# Redesigning an antibody against a Clostridia nucleotidyltransferase domain protein

The target is a nucleotidyltransferase domain-containing protein from Clostridia: MRKRYSLIKKKRSVILNKIKDLLAAKKEISFVYVHGSFIDGETFSDIDIAVYLSPMPAGTDSIYYEFALESAIEEQTGYPVDVRIINKAPLSFKFSVLRSGKCILEKDEDLRVAFQERTTSMYYDFAPFREQYLKEVLKL

The starting antibody Fv, numbered sequentially along each chain: VH: QVQLQESGPGLVKPSETLSLTCAVSGYSISDYRLLGWIRQPPGKGLEWIGSIDYKEITSYNPSLKSRVTISVDTSKNQFSLKLSSVTAADTAVYYCAGAGLGSYALANWGQGTLVTVSS VL: QSVLTQPPSVSAAPGQKVTISCSGSSSLSGGMLVSWYQQLPGTAPKRLIYDNNKRSSGIPDRFSGSKSGTSATLGITGLQTGDEADYYCGTNKGRVSIVFGGGTKLEIK

The two are predicted to dock like this:
């Protein structure tokens, strides 16, 4: 269904800098990863962006905050954008972003490193049990 | 110039499956970030049936969830609705609609097609 | 149980102003993004407003939207007889899920 785009690395870097500059102006954004096929694929269907908010503003509504950023970035880049607030995302998603994503903005190094260490530690603590459960109970 | 057009049987028997197709012209269906089906029983308000996004993730109205399937055929520039086990309560005008880049709010709507469920 | 509540009807005279309210239930967040649709008799809905206050292309500025928390308002000034229609608010409850209000019938006296 989805349209595929092809861009050389130099043009992708220009787009990443536009995203970095736009998001840097948001005081609540502490660090940002770009992930998915825009980073590691020959083609891509969208630009996947994970943002960490610190502090989480009172009344922050994750889905609508995500929509507003998507709209702003799409206006600047002309490509489909998927923004996710990663603070409380599922563990497997957090790990996937850290493993294969690229950090494009980091305002607080200690916070990002702590997030990375906690996520990685939790992921490996549960990995053997999750694999065993899938094999024994769900026959996967 | 963008047009969405619903097509399918206007009469469906109870217990059968309602099947509709939305054909899109003047715009690539791949450029929609969200595609939806909405219905309106005669004299009543709009009821969201379900949606599919550009990543093919679906969501359905909980009151219809087990009966609904939405799918996309990019080669025909179409998407479809199947609603199984219909009753008279499913009699409505059915609309397809899409949201392009920049907002998740549905922008382009089809003209609607009446589907009557009757013996 | 309606997630978005609208008055069943409002009425006003030609040339006047009217507002149509849309109140979200406690299940919606105060950051919700509201859209507004006009449905003229016998026609499909047409989007007037999206993202609370942005007008769709070709919509005159006498149509306006605003929102405070889970309370949204569609304003229509300079009412014309052709504005007689049903008006619906809508919002995305999830990334792929949508809800509509019950609709408001605007009668022009």
């Amino acid at each position: 269904m989805r349209k595929r785009y092809s861009l050389i690395k130099k043009k992708r870097s220009v787009i990443l800098n536009k995203i970095k500059d736009l998001l840097a102006a948001k005081k609540e954004i502490s660090f940002v990863y770009v992930h998915g096929s825009f980073i590691d694929g020959e083609t891509f269907s969208d630009i996947d962006i994970a943002v960490y908010l610190s502090p989480m503003p009172a009344g922050t509504d994750s889905i609508y905050y995500e929509f507003a950023l998507e709209s702003a970035i799409e206006e600047q880049t002309g490509y489909p954008v998927d923004v996710r607030i990663i603070n409380k995302a599922p563990l497997s998603f957090k790990f996937s972003v850290l493993r294969s994503g690229k950090c494009i903005l980091e305002k607080d190094e200690d916070l990002r490193v702590a997030f990375q260490e906690r996520t990685t530690s939790m992921y490996y603590d549960f990995a053997p049990f999750r694999e065993q459960y899938l094999k024994e109970v769900l026959k996967l | 110039q963008v047009q969405l057009q619903e097509s399918g049987p206007g009469l469906v028997k109870p217990s059968e499956t309602l099947s509709l197709t939305c054909a899109v012209s003047g715009y690539s269906i791949s450029d929609y970030r969200l595609l939806g089906w909405i219905r309106q029983p005669p004299g009543k308000g709009l009821e969201w049936i379900g949606s599919i996004d550009y990543k093919e993730i679906t969501s359905y109205n909980p009151s219809l969830k087990s009966r609904v399937t939405i799918s996309v055929d990019t080669s025909k520039n179409q998407f479809s609705l199947k609603l199984s086990s219909v009753t008279a309560a499913d009699t409505a005008v059915y609309y397809c609609a899409g949201a392009g880049l920049g907002s998740y709010a549905l922008a382009n709507w089809g003209q609607g097609t009446l589907v009557t469920v009757s013996s | 149980q309606s997630v978005l509540t609208q008055p069943p009807s409002v009425s006003a005279a030609p040339g006047q102003k009217v507002t149509i309210s849309c109140s979200g239930s406690s299940s919606l967040s105060g950051g919700m993004l509201v859209s507004w649709y006009q449905q003229l008799p016998g026609t499909a809905p047409k989007r007037l407003i999206y993202d609370n206050n942005k007008r769709s292309s070709g919509i005159p500025d006498r149509f306006s939207g605003s929102k405070s928390g889970t309370s949204a308002t569609l304003g229509i000034t300079g009412l014309q007889t052709g504005d007689e229609a049903d008006y619906y608010c809508g919002t995305n409850k999830g990334r792929v899920s949508i809800v509509f209000g019950g609709g408001t019938k605007l009668e022009i006296k």

Every structure and binding effect here is a computer prediction, not a measurement.

## Heavy Tyr54 to Arg, light Ser29 to Ile, light Asn92 to His

Heavy Tyr54 (CDR-H2) hydrogen-bonds to target Asp46 and rests against Pro80. Light Ser29 (CDR-L1) hydrogen-bonds to target Asp61, and the backbone of light Asn92 (CDR-L3) to target Tyr64. Is swapping all three bad news for binding?

Yes, predicted binding falls sharply, so the start remains the working design. Heavy Arg54 gains a salt bridge with target Glu74, and light His92 meets target Phe67. These probably cannot repay the lost hydrogen bonds, though no single swap can be blamed.

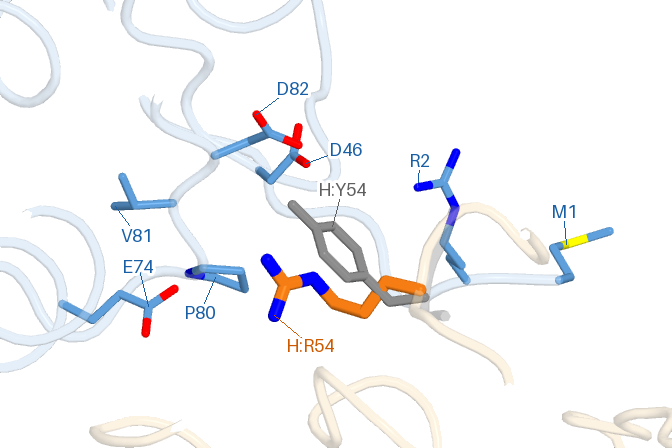
Heavy Tyr54 to Arg near target Asp46, Glu74 and Pro80, with the old side chain gray, the new orange and the target blue. Throughout, dashed lines are the polar contacts of just the one model drawn; the description keeps to bonds found in a majority of the models.

## Light Leu28 to Asn, Gly31 to Gln and Lys93 to Glu

Light Leu28 (CDR-L1) and Lys93 (CDR-L3) only graze target Tyr64, while the light Gly31 backbone hydrogen-bonds to target Asp61. These swaps: good idea or bad?

Good idea: predicted affinity rises, and all three enter the working design. Light Gln31 gives up the hydrogen bond but lies against target Gly59 and Tyr64. That added surface may help, although its effect is not isolated.

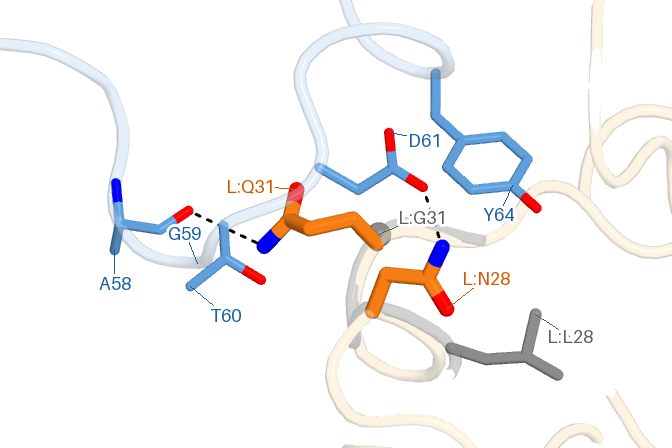
Light Gly31 to Gln and Leu28 to Asn near target Gly59, Asp61 and Tyr64.

## Heavy Leu101 to Phe

Heavy Leu101 (CDR-H3) touches target Glu74, Tyr79 and Pro80. Does phenylalanine sacrifice binding strength?

No, computed strength improves, and the swap is kept. The ring stays against target Glu74 and Pro80, though not Tyr79. Its broad, flat face plausibly fits better, as aromatic rings often sit well against proline.

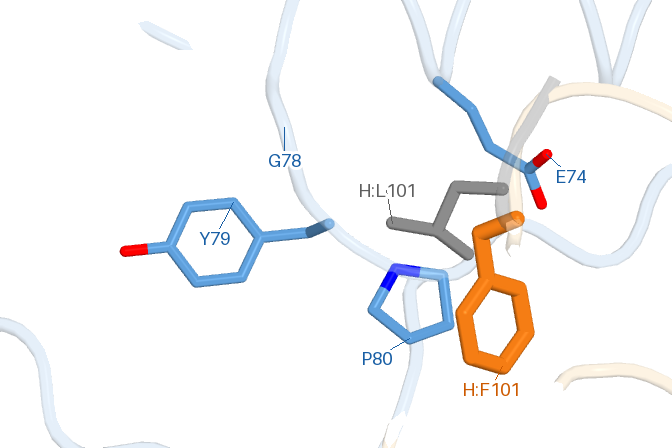
Heavy Leu101 to Phe near target Glu74, Tyr79 and Pro80.

## Heavy Lys55 to Leu

Heavy Lys55 (CDR-H2) forms a salt bridge with target Asp82, touches target Arg2 and lies near the similarly charged target Arg84. If you tried leucine, what would you anticipate?

The prediction is a steep decline, and the candidate is dropped. It has no reliably modelled binding position. Pairing with the acid apparently matters more than relieving any repulsion from the arginine.

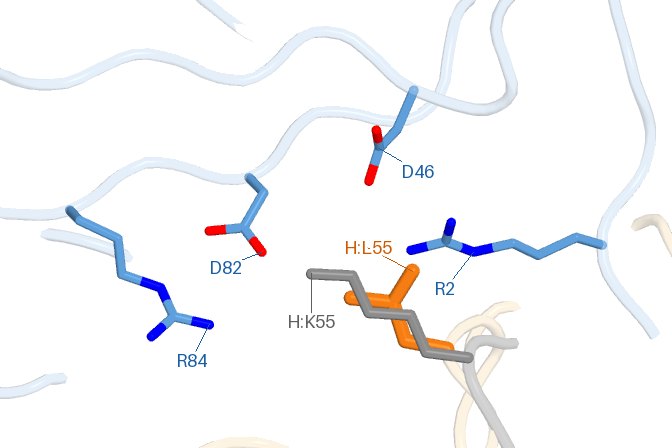
Heavy Lys55 to Leu, laid onto the earlier pose, near target Asp46, Asp82 and Arg84.

## Heavy Asp53 to Thr and Lys55 to Gly

Heavy Asp53 (CDR-H2) has no lasting target contact, while heavy Lys55 pairs with target Asp82. May I ask whether these swaps are bad news?

Yes, very bad news for predicted binding, and neither is kept. Again the complex cannot be placed with confidence. Losing the positive charge is the likely common cause, though the threonine or a looser loop could contribute.

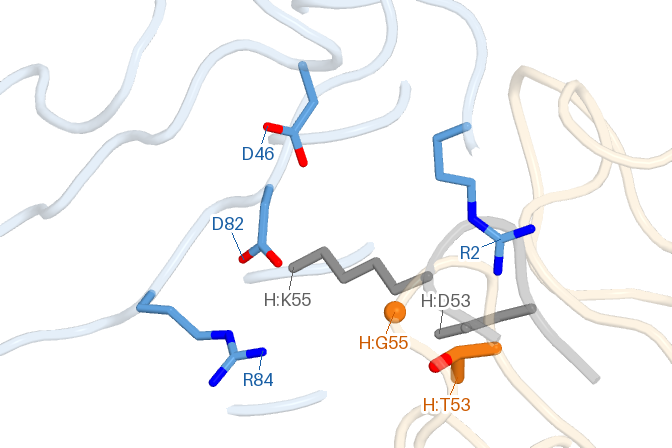
Heavy Lys55 to Gly and Asp53 to Thr near target Asp46, Asp82 and Arg84.

## Heavy Tyr104 to Ile, light Gln31 to His, light Gly94 to Ile

Heavy Tyr104 (CDR-H3) lies against target Phe67 and hydrogen-bonds to Glu70. Light Gln31 touches target Gly59 and Tyr64, and light Gly94 (CDR-L3) skims target Ile63 and Phe67. Good idea or bad?

Bad idea: modelled binding drops heavily, and the working design stands. Heavy Ile104 keeps target Phe67 but loses Glu70, while light His31 loses target Gly59. Isoleucine's inability to hydrogen-bond with the acid may be part of the cost.

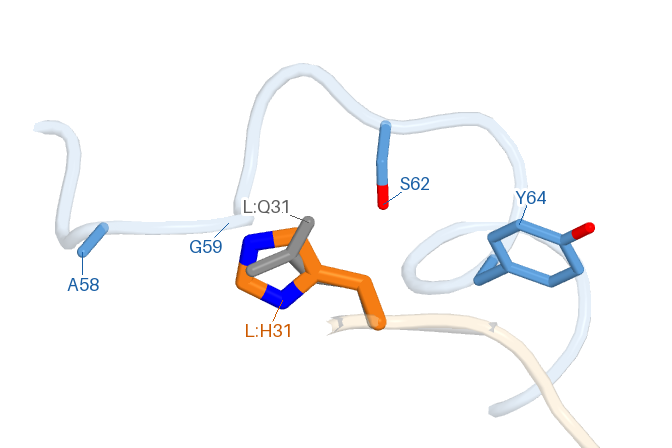
Light Gln31 to His near target Gly59 and Tyr64.

## Heavy Ile29 to Met, heavy Phe101 to Met, light Leu33 to Ile

Heavy Ile29 (CDR-H1) makes no consistent target contact. Heavy Phe101 covers target Glu74 and Pro80, and light Leu33 (CDR-L1) touches target Tyr64. Does this candidate sacrifice strength?

Yes, much predicted strength is lost, so it is set aside. Light Ile33 adds target Ile63 and Phe67, but heavy Met101 loses target Glu74, and light Gln31 and Met32 leave target Tyr64. The new contacts seem a poor trade for the old fit.

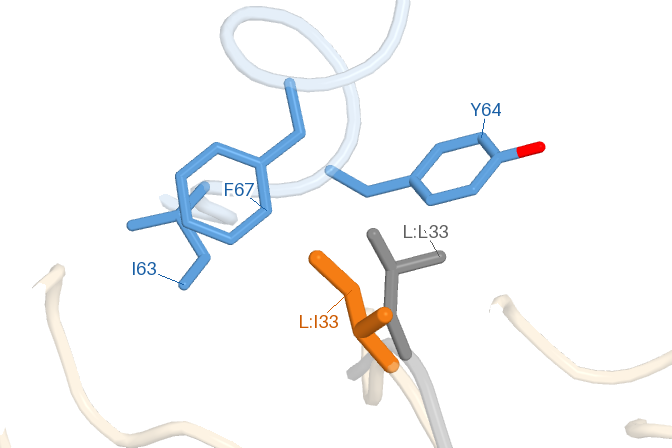
Light Leu33 to Ile near target Ile63, Tyr64 and Phe67, with the old binder laid onto the new pose.

## Heavy Arg33 to Ile, light Gly94 to Met

Heavy Arg33 (CDR-H1) forms salt bridges with target Glu70 and Glu74, and light Gly94 brushes target Ile63 and Phe67. What would you expect from these hydrophobic replacements?

A large decline is predicted, and both are discarded. The antibody binds in a different pose, with heavy Ile33 faintly touching target Arg84 and Pro90, and light Met94 against target Phe67. The arginine probably anchors the original arrangement.

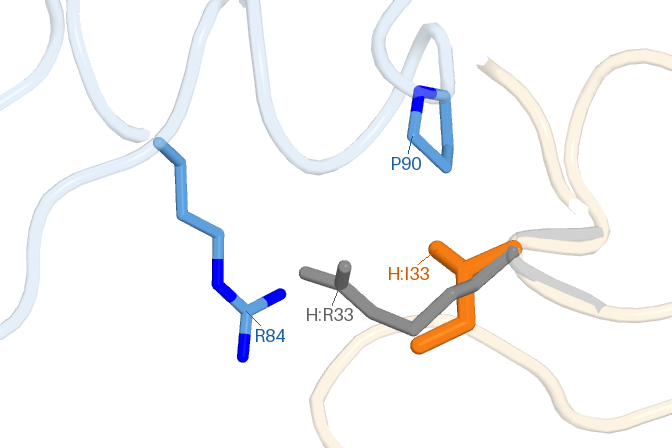
Heavy Arg33 to Ile near target Arg84 and Pro90, with the old binder laid onto the new pose.

## Heavy Leu34 to Tyr and Ser59 to Gly

Neither heavy Leu34 (CDR-H1) nor heavy Ser59 (CDR-H2) keeps contact with the target. Is changing them bad news?

No, it is good news: predicted binding improves, and both swaps carry forward. Neither new residue engages the target. Elsewhere, light Thr91 gains a hydrogen bond to target Tyr64, and heavy Arg33 loses one to the target Val81 backbone. The loops may settle differently, but the contacts do not clearly explain the gain.

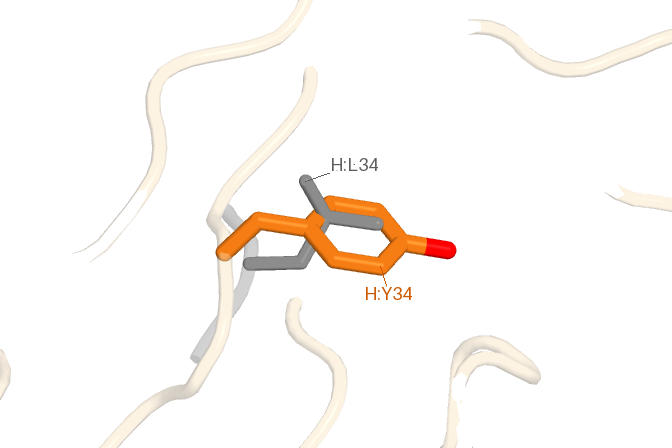
Heavy Leu34 to Tyr, with no target residue close enough to draw.

## Heavy Tyr104 to Thr

Heavy Tyr104 spans target Phe67 and Glu70, hydrogen-bonding to the acid. A smaller hydroxyl-bearing residue: good idea or bad?

Bad idea: computed binding plunges, so tyrosine stays. Threonine touches only target Phe67, and light Thr91 loses its hydrogen bond too. This lone swap suggests that the position needs the ring's bulk and reach.

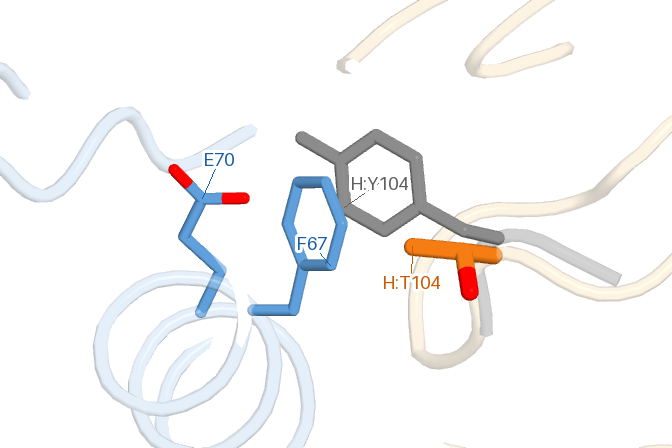
Heavy Tyr104 to Thr near target Phe67 and Glu70.

## Heavy Arg33 to His

Heavy Arg33 bridges target Glu70 and Glu74, a helical turn apart. Does histidine sacrifice strength?

Yes, predicted strength falls, and arginine is retained. Histidine loses the salt bridges and merely grazes target Met1. Shorter and mostly neutral, it seems ill suited to this acidic patch.

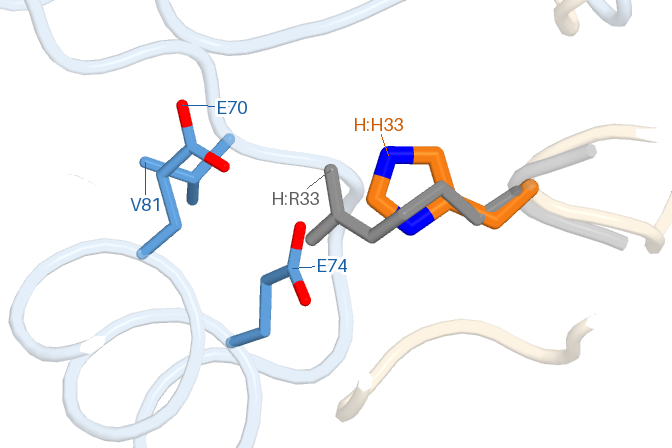
Heavy Arg33 to His near target Glu70, Glu74 and Val81.

## Heavy Ser30 to Asp

Heavy Ser30 (CDR-H1) hydrogen-bonds to the backbone of target Met1. If you tried aspartate, what would you anticipate?

Essentially no change is predicted, and the working design keeps serine. Aspartate still touches target Met1 without the hydrogen bond, suggesting that this bond is dispensable.

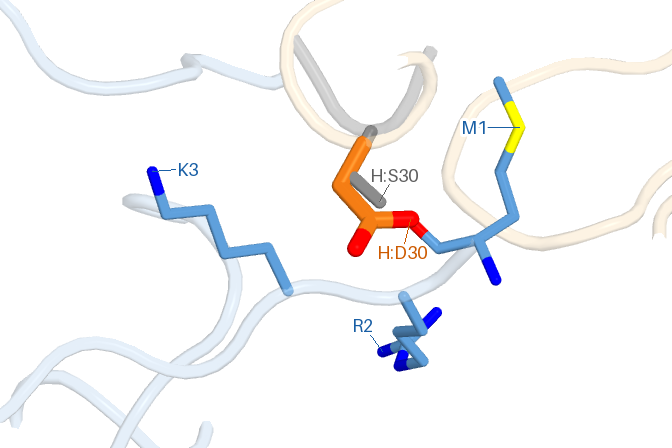
Heavy Ser30 to Asp near target Met1, Arg2 and Lys3.

## Heavy Tyr104 to Phe, light Asn92 to Phe

Heavy Tyr104 hydrogen-bonds to target Glu70, and the light Asn92 backbone to target Tyr64. Would phenylalanine at both be bad news?

Yes, modelled binding weakens, and neither swap is adopted. Light Phe92 preserves the backbone bond. Heavy Phe104 touches target Phe67 and Ser71 but loses Glu70, and heavy Lys55 loses a salt bridge with target Asp46. New light-chain hydrogen bonds to target Ser71 and Glu75 apparently do not compensate. The missing hydroxyl is a plausible cause, though not isolated.

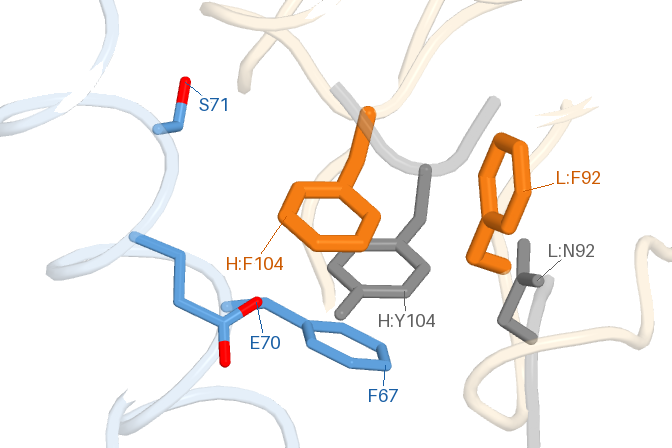
Heavy Tyr104 to Phe and light Asn92 to Phe near target Phe67, Glu70 and Ser71.

## Heavy Tyr54 to Arg, light Gln31 to Gly

Heavy Tyr54 engages target Asp46 and Pro80, and light Gln31 rests against target Gly59 and Tyr64. This pair of swaps: good idea or bad?

Bad idea: expected affinity drops steeply, and the candidate is rejected. Heavy Arg54 keeps target Pro80 and reaches Arg2 and the Ser45 backbone, but loses Asp46. Light Gly31 hardly meets target Tyr64. Either loss could matter.

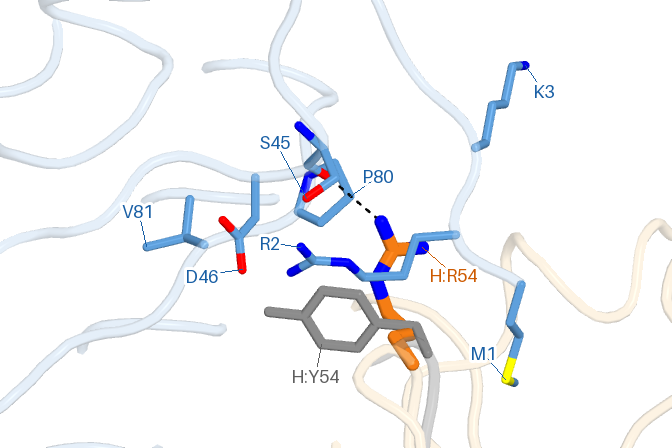
Heavy Tyr54 to Arg near target Arg2, Ser45, Asp46 and Pro80.

## Heavy Tyr54 to Met and Tyr104 to Met

These tyrosines hydrogen-bond to target Asp46 and Glu70, respectively. Does methionine at both sacrifice strength?

Yes, the predicted loss is large, and both tyrosines stay. Heavy Met54 touches only target Arg2, heavy Met104 only target Phe67, and heavy Glu56 lets go of target Met1. Flexible nonpolar chains probably cannot replace rings that present hydroxyls to acids.

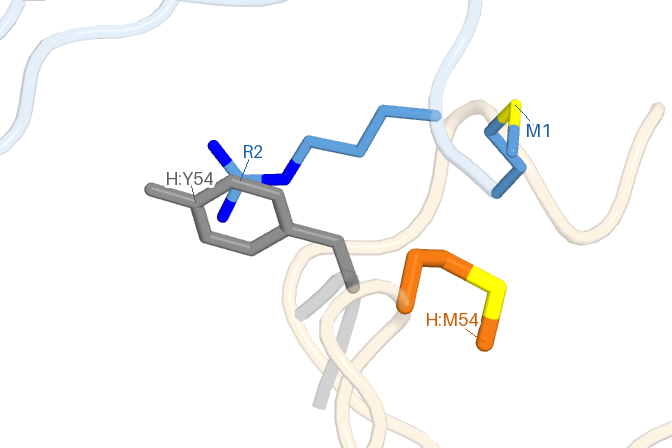
Heavy Tyr54 to Met near target Met1 and Arg2, with the old binder laid onto the new pose.

## What this target wants

The best design combines light Asn28, Gln31 and Glu93 with heavy Tyr34, Gly59 and Phe101. It is predicted to bind far better than the start, with a confidently modelled interface.

Its sequence: VH: QVQLQESGPGLVKPSETLSLTCAVSGYSISDYRYLGWIRQPPGKGLEWIGSIDYKEITGYNPSLKSRVTISVDTSKNQFSLKLSSVTAADTAVYYCAGAGFGSYALANWGQGTLVTVSS VL: QSVLTQPPSVSAAPGQKVTISCSGSSSNSGQMLVSWYQQLPGTAPKRLIYDNNKRSSGIPDRFSGSKSGTSATLGITGLQTGDEADYYCGTNEGRVSIVFGGGTKLEIK

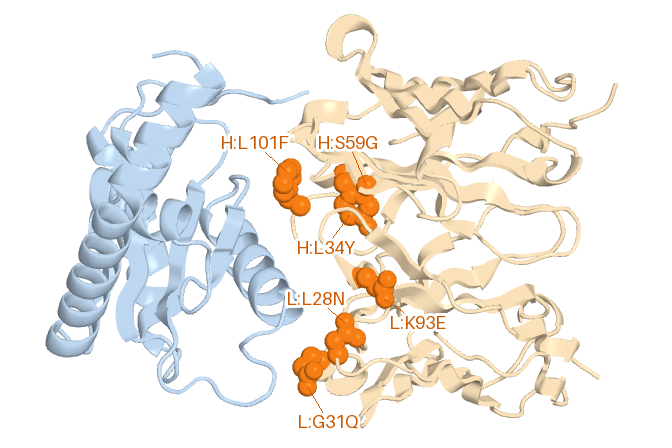
The final complex, with the target pale blue, the antibody pale orange and the changed side chains as orange spheres.

The predictions favor long, positive side chains facing the target's acids: heavy Arg33 for target Glu70 and Glu74, and heavy Lys55 for target Asp46 and Asp82. Light Arg95 also pairs with target Glu66 and Glu70, but its importance is untested.

They also favor aromatic rings: heavy Phe101 against target Pro80, and heavy Tyr104 across target Phe67 and Glu70. Heavy Tyr54 at target Asp46 and light Gln31 at target Tyr64 look worth keeping, although neither is ever changed alone.

The changes to avoid, on these predictions, are neutralizing heavy Arg33 or Lys55 and replacing the interface rings with small or flexible side chains. Heavy position 30 tolerates aspartate, and loop residues away from the target can offer gains.